User: The target is a DUF3805 domain-containing protein from Niastella, possibly just one domain of it: MISFLVPYLFIVLNHLNINNVPMNEFELPKTWTKDFTITYSFSTTKFKFSYDSCIYTIQPGISVPQTGVFAMTDPDRTEILKMMHELKVNTIKSKKTIAAVSDGWEKSLHFGVYVIEAGTSYTMSDTHKEIFSNACEYLHGFVLMKRSKTK

The starting minibinder is: MPRRRRRRRRRRRRRLRILNEMKMIYRYYALLFKRADLKGEDFEEEFEEIYEDIKPIAKDEDMSDDEVEERYEEIIERLEDLRREERRRRRR

Co-folded model of the target and the binder:
């Protein structure tokens, strides 16, 4: 039953090829510094996790986008960063192999200046696809849980 | 009866949104619990029961919007209770 919802998370997008240089050997910081951010982007769904706050937009299907903000606490910063380390997101290798396709899909994760892009125009190993997917699911769920606790 | 069909379509879309959110939240907790490497049968059984309780919400067209929201909040509370128990076990 959960399976009919999971495929919709891979909805397709075009993406700008501004960060086409791979930086697959970056280091995740051990502590969340004031300049560090994590950004998630998929269509109109976007999260920006900053030191003090997370600003988010969620587009549920064809509904109006829902925008909000929540405070980032010390536990929040620690838990998110720990999960990204444990998932080993710094090992993901993704290469653009095909020109952008208008009916394709694209997601991106930014860890500070390091950019990981995935989609129909990118090649990743199965292991790296799983790491990327787990990171995206974790961040999305984190935002949803914070939204539910505020109202 | 176009107004009645329009309300039924909005209700179905809202219901599907809430179900999608519950399943995303469930996956979030799955990742947290996999990280903790929890192996207690009672813990795993409760986690699986929560998933089985999410499924009927999608199929029960007679459930009111208030009931769906109540079930959503109950699912969240049960997942949070499991997380609090997981944290207690790790701190001992």
């Amino acid at each position: 039953m959960i399976s009919f919802l999971v495929p919709y998370l891979f909805i397709v997008l075009n993406h700008l090829n501004i960060n086409n240089v791979p930086m697959n050997e970056f280091e995740l910081p051990k502590t969340w510094t004031k300049d560090f951010t994590i950004t998630y982007s998929f269509s109109t769904t976007k999260f920006k996790f900053s030191y003090d706050s997370c600003i988010y937009t969620i587009q549920p299907g064809i509904s109006v986008p829902q925008t909000g903000v929540f405070a980032m606490t010390d536990p929040d910063r620690t838990e998110i960063l720990k999960m990204m380390h444990e998932l080993k997101v710094n090992t993901i290798k993704s290469k653009k192999t095909i020109a952008a396709v208008s009916d394709g899909w694209e997601k991106s994760l930014h860890f500070g200046v390091y950019v990981i892009e995935a989609g129909t125009s990118y090649t990743m190993s199965d292991t790296h696809k799983e790491i990327f997917s787990n990171a995206c699911e974790y961040l999305h769920g984190f935002v949803l849980m914070k939204r539910s606790k505020t109202k | 009866m176009p107004r009645r069909r329009r309300r039924r379509r909005r209700r179905r879309r809202r219901r599907l949104r809430i179900l999608n959110e519950m399943k995303m939240i469930y996956r979030y907790y799955a990742l947290l619990f996999k990280r903790a490497d929890l192996k207690g049968e009672d813990f795993e059984e409760e986690f699986e029961e929560i998933y089985e309780d999410i499924k009927p919400i999608a199929k029960d067209e007679d459930m009111s919007d208030d009931e769906v929201e109540e079930r959503y909040e109950e699912i969240i509370e049960r997942l949070e209770d499991l997380r609090r128990e997981e944290r207690r076990r790790r701190r001992r």

Where do they meet?

Model: The complexes are modelled, so every structure and binding outcome here is a prediction, not a measurement. Binder helix 1 lies along a helical target surface that includes Y138, G141, L144 and M145, with one end near the target's P60 to S63 loop. Binder helix 3 reaches target M145, K149 and E79. Each variant is compared with the reference, the best design so far.

User: What do R17K, L19M, R27W and Y29L do together?

Model: They are predicted to impair binding severely. In the starting binder, R17 touches target P60, R27 forms a salt bridge with target E137, and Y29 rests on target M145, while L19 has no stable contact. The variant cannot be placed reliably, so the cause is unclear.

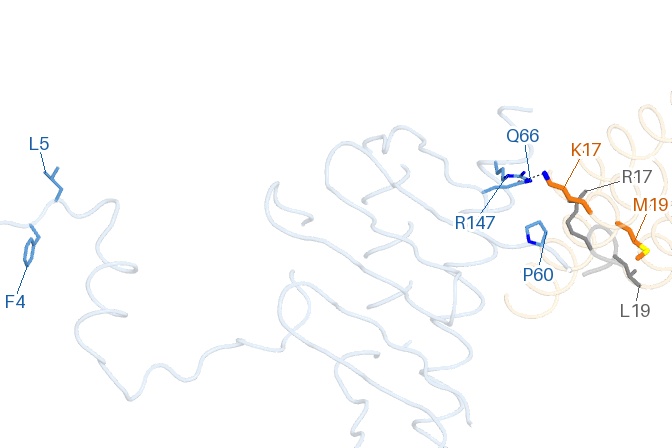
R17K and L19M, with old side chains in gray, new ones in orange, and target residues including P60 and R147 in blue. The close-ups each come from a single predicted structure, whose polar contacts are dashed; the text goes by what most predictions agree on, which may be fewer bonds.

User: And Y26I alone?

Model: Predicted affinity falls, so the start remains the reference. Neither side chain holds a contact with the target. Binder R27 and L32 even gain packing against target E137 and Y138, so the contacts don't explain the loss.

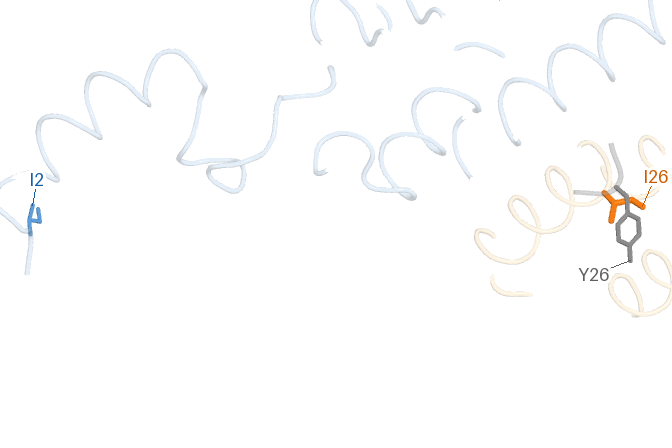
Y26I with target I2.

User: What about R17E?

Model: This replacement is expected to enhance affinity, and it becomes the reference. The arginine touches target P60 but sits near the positive R147. Glutamate packs against target P60 and G61 and hydrogen bonds to S63 and the I62 backbone, while binder Y72 gains a hydrogen bond to target R147. Less repulsion and an acceptor for the loop probably both help.

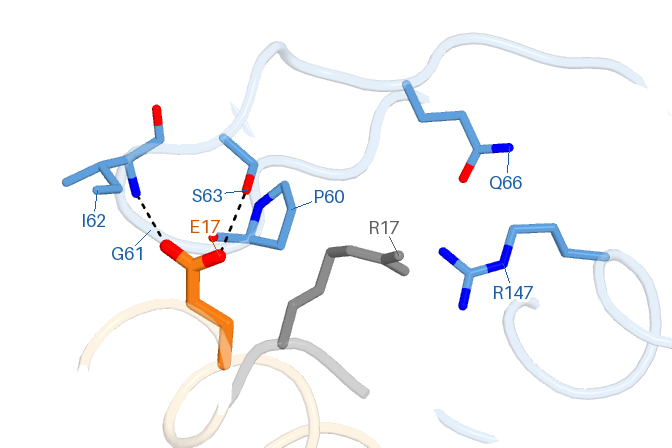
R17E with target P60 to S63 and R147.

User: Suppose E17Q comes with E80R and R83K?

Model: That is expected to reduce affinity, and it is dropped. Glutamine keeps the contact with target P60 but loses the loop hydrogen bonds. Binder position 80 trades a salt bridge with target K149 for a hydrogen bond to S148, and position 83 loses its bridge to target E79. These losses may outweigh new packing between binder L32 and target Y138.

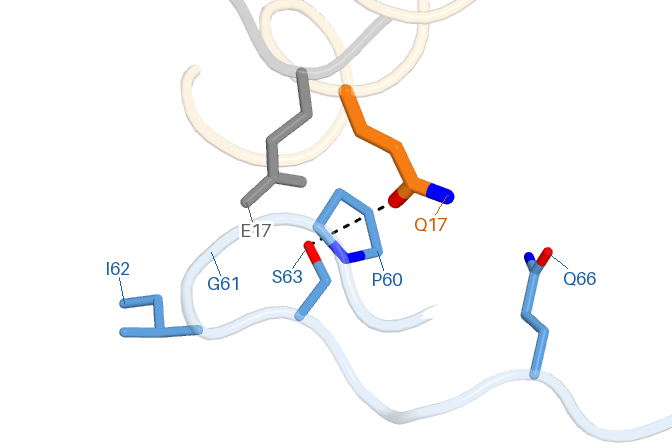
E17Q with target P60 to S63.

User: How do R13K, R15A, L16G and L31I fare?

Model: Predicted affinity rises, and all four carry forward. Binder L31 touches target N134 and Y138, and isoleucine adds M83 and E137, perhaps because its branching fits better. Position 13 stays against target I62, positions 15 and 16 have no lasting contact, and binder E73 gains a salt bridge with target K151. No single replacement can be credited.

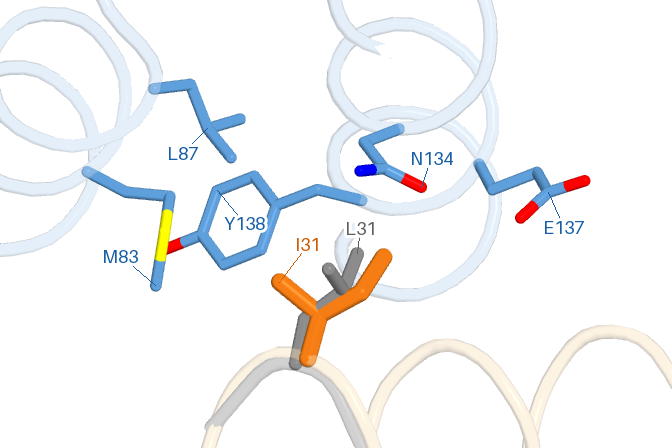
L31I with target M83, N134, E137 and Y138.

User: What happens with Y28Q, E73M and E80R?

Model: Predicted affinity falls sharply, and the reference stays. Its Y28 covers target Y138, G141, F142 and M145, while its E73 and E80 pair with target K151 and K149. The variant has no dependable bound arrangement, plausibly because it gives up both the ring and the complementary charges.

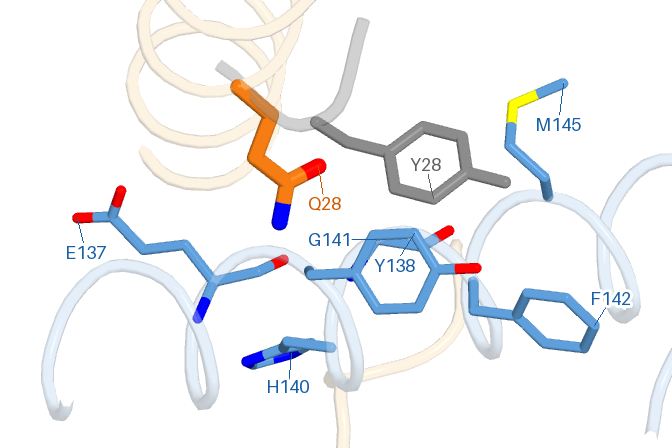
Y28Q, overlaid on the earlier design's pose, with target Y138, G141, F142 and M145.

User: And E21Q, M24S and Y28T?

Model: These are expected to reduce affinity greatly and are not kept. Binder E21 pairs with target R147, and binder M24 lies against target H140 and L144. The new contacts are uncertain, but neutralizing position 21 and putting small polar groups at 24 and 28 would remove a salt bridge and much hydrophobic surface.

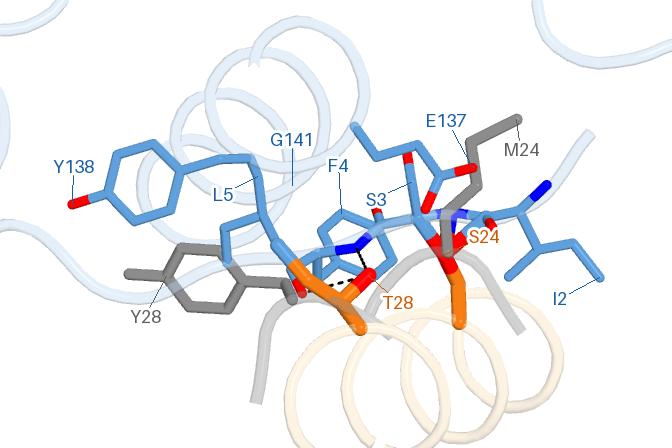
Y28T and M24S with target residues including E137, Y138 and G141.

User: What does I31Y with Y72L give?

Model: The pair is predicted to impair binding badly, so it is discarded. Tyrosine may be too bulky where binder I31 meets target M83 and Y138, and leucine cannot supply binder Y72's hydrogen bond to target R147. Without a trustworthy complex, either explanation remains possible.

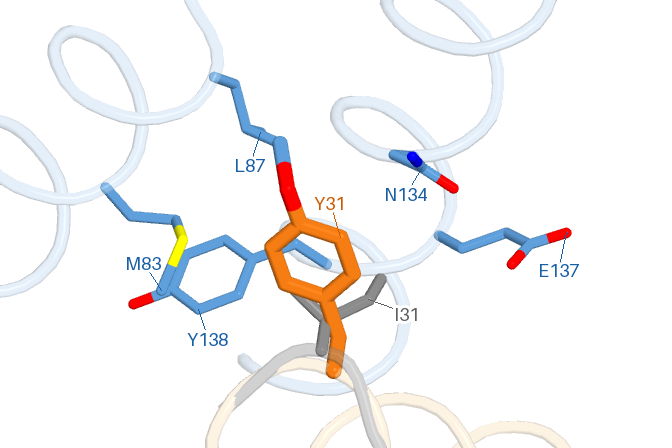
I31Y with target M83, N134 and Y138.

User: How about M24I and L32I?

Model: They are predicted to improve binding and make the new reference. Position 24 still meets target H140 and L144, while I32 settles against target Y138, which leucine only grazes. Binder R27 adds packing against target E137, though binder E73 loses its salt bridge. A closer hydrophobic fit may be responsible, through either replacement or both.

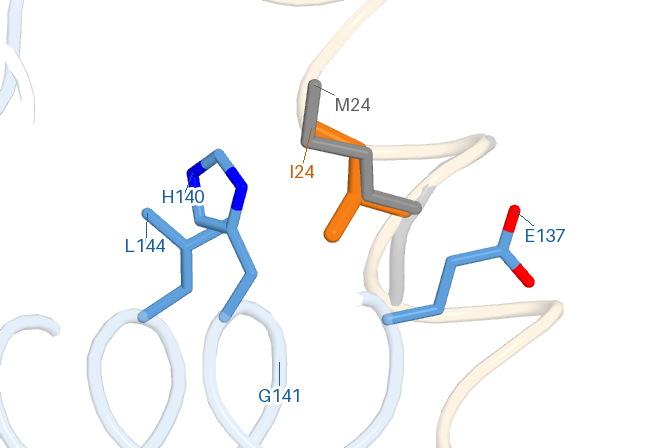
M24I with target H140 and L144.

User: What follows from K13R, Y29F and P56A?

Model: Predicted affinity rises, and this variant takes over as the reference. The contacts offer no clear reason. Phenylalanine rests on target M145 as tyrosine does, suggesting the hydroxyl is dispensable. Position 56, in binder helix 2, has no stable target contact, and R13 leaves target I62 for the like-charged R147.

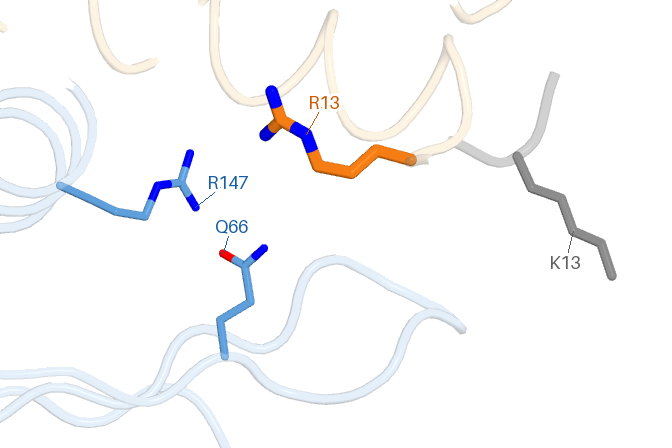
K13R, with the old binder overlaid on the new pose, and target Q66 and R147.

User: What if R11N, E17K, I24E and R27Q are combined?

Model: The set is expected to reduce affinity and is left behind. Binder K17 still hydrogen bonds to target S63 but loses the loop's backbone. E24 loses target H140 and brings negative charge near target E137, with which Q27 cannot form a salt bridge. N11 gives up only a faint touch on target I62. Poorer charge matching probably contributes.

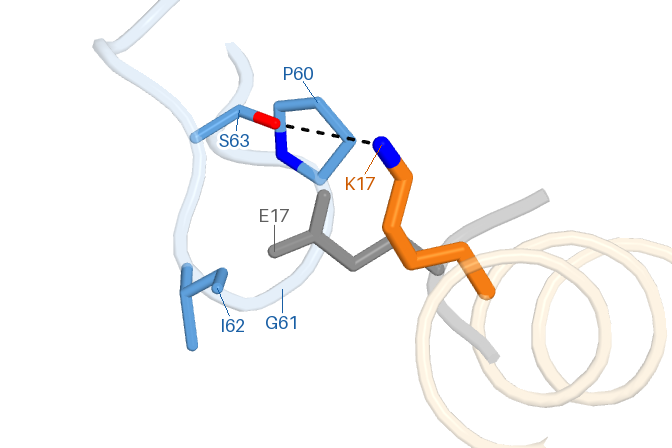
E17K with target P60 to S63.

User: And E69D?

Model: Predicted affinity is about the same, so the reference stands. Neither acidic side chain at this helix 3 position engages the target consistently.

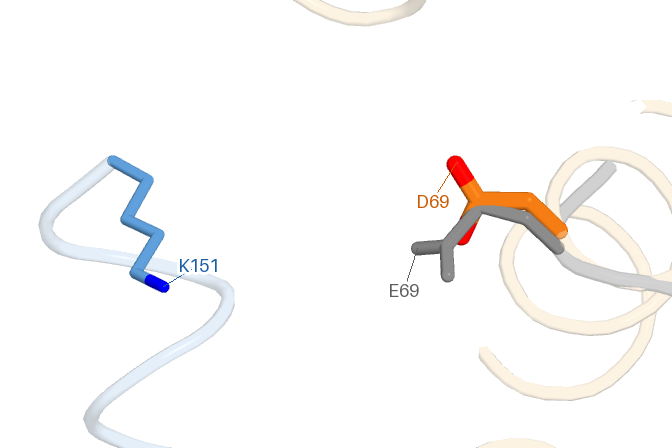
E69D with target K151.

User: What do E73Y and R90A do?

Model: They are expected to leave affinity essentially unchanged and are not adopted. Tyrosine gains contact with target S148, and alanine removes a positive charge near target K82. Both look helpful, yet together they bring no evident benefit.

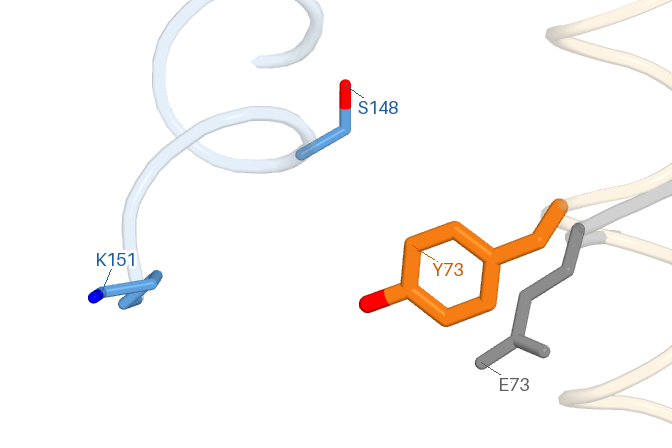
E73Y with target S148 and K151.

User: How does R83Q compare?

Model: Predicted binding holds level, and the reference keeps R83. Glutamine loses the salt bridge to target E79, which suggests that this pair contributes little, as is common where water competes for charges.

User: And E17F, I31L and R35Y?

Model: These are predicted to impair binding severely, and the reference is retained. No reliable complex emerges. Phenylalanine cannot reproduce binder E17's hydrogen bonds to the target loop, and the other replacements alter residues touching target M83. Leucine at 31 is compatible with the starting complex, so suspicion falls more on the aromatic replacements, though neither is isolated.

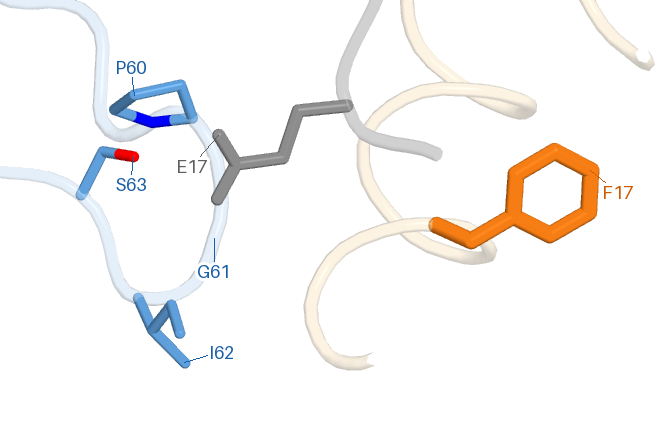
E17F, overlaid on the earlier design's pose, with target P60 to S63.

User: What does R83Q alone imply about the variant containing R83K?

Model: Since R83Q leaves predicted affinity level while breaking the same bridge to target E79, the earlier loss more likely comes from E17Q, E80R or both.

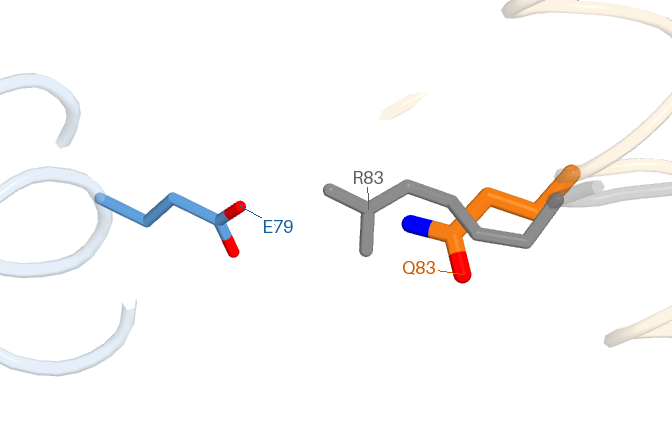
R83Q with target E79.

User: What about R13N with Y28I?

Model: Predicted affinity falls steeply, and the variant is set aside. Its placement is uncertain, but in the reference R13 merely sits near target R147, whereas Y28 spans the patch around target G141. Isoleucine probably cannot cover that surface like a flat ring, although Y28 is never replaced alone.

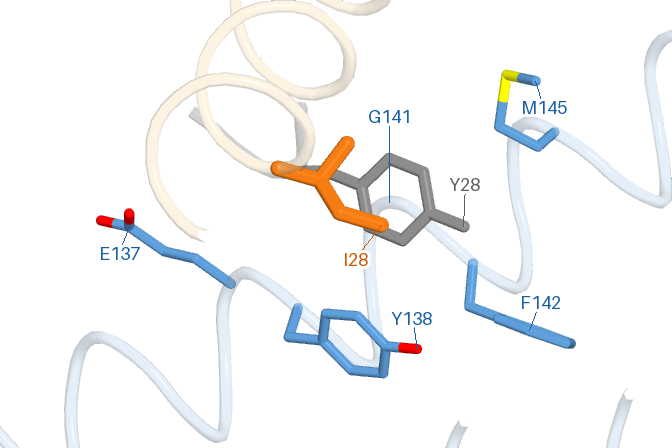
Y28I with target Y138, G141, F142 and M145.

User: Which design is best overall?

Model: The one carrying R15A, L16G, E17 from R17E, M24I, Y29F, L31I, L32I and P56A, with position 13 back to arginine. It is predicted to bind far better than the start, with a confidently modelled interface: MPRRRRRRRRRRRRAGEILNEMKIIYRYFAIIFKRADLKGEDFEEEFEEIYEDIKAIAKDEDMSDDEVEERYEEIIERLEDLRREERRRRRR

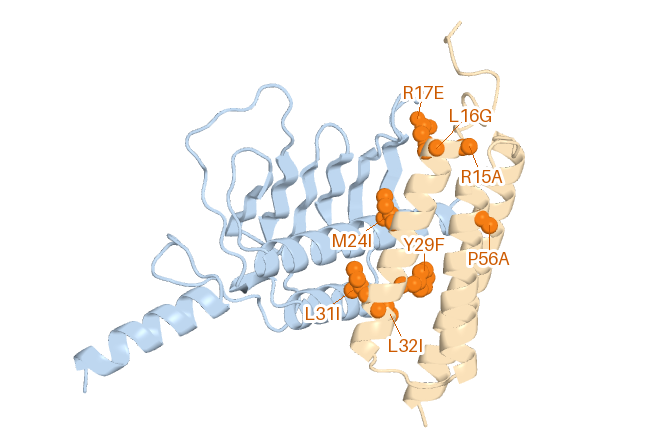
The whole final complex, with the target in pale blue, the binder in pale orange and side chains that differ from the start as orange spheres.

User: So what does this target want from a binder?

Model: The predictions favor a hydrophobic face on binder helix 1. Aromatic Y28 lies over target G141, binder I24, I25 and F29 cover the region of target L144 and M145, and binder I31 and I32 meet target Y138. The clearest single gain is glutamate at binder position 17, accepting hydrogen bonds from the target loop.

Around that core, the favored design pairs binder E21, R27 and E80 with target R147, E137 and K149 respectively, while binder Y72 hydrogen bonds to target R147 and binder I76 touches target M145. Binder positions 69, 73, 83 and 90 appear more tolerant.

The predictions argue against positive or aromatic residues at binder position 17, polar or acidic ones at 24, losing the ring at 28, adding one at 31, and Y26I. Most of these cautions rest on combined replacements, so they remain inferences.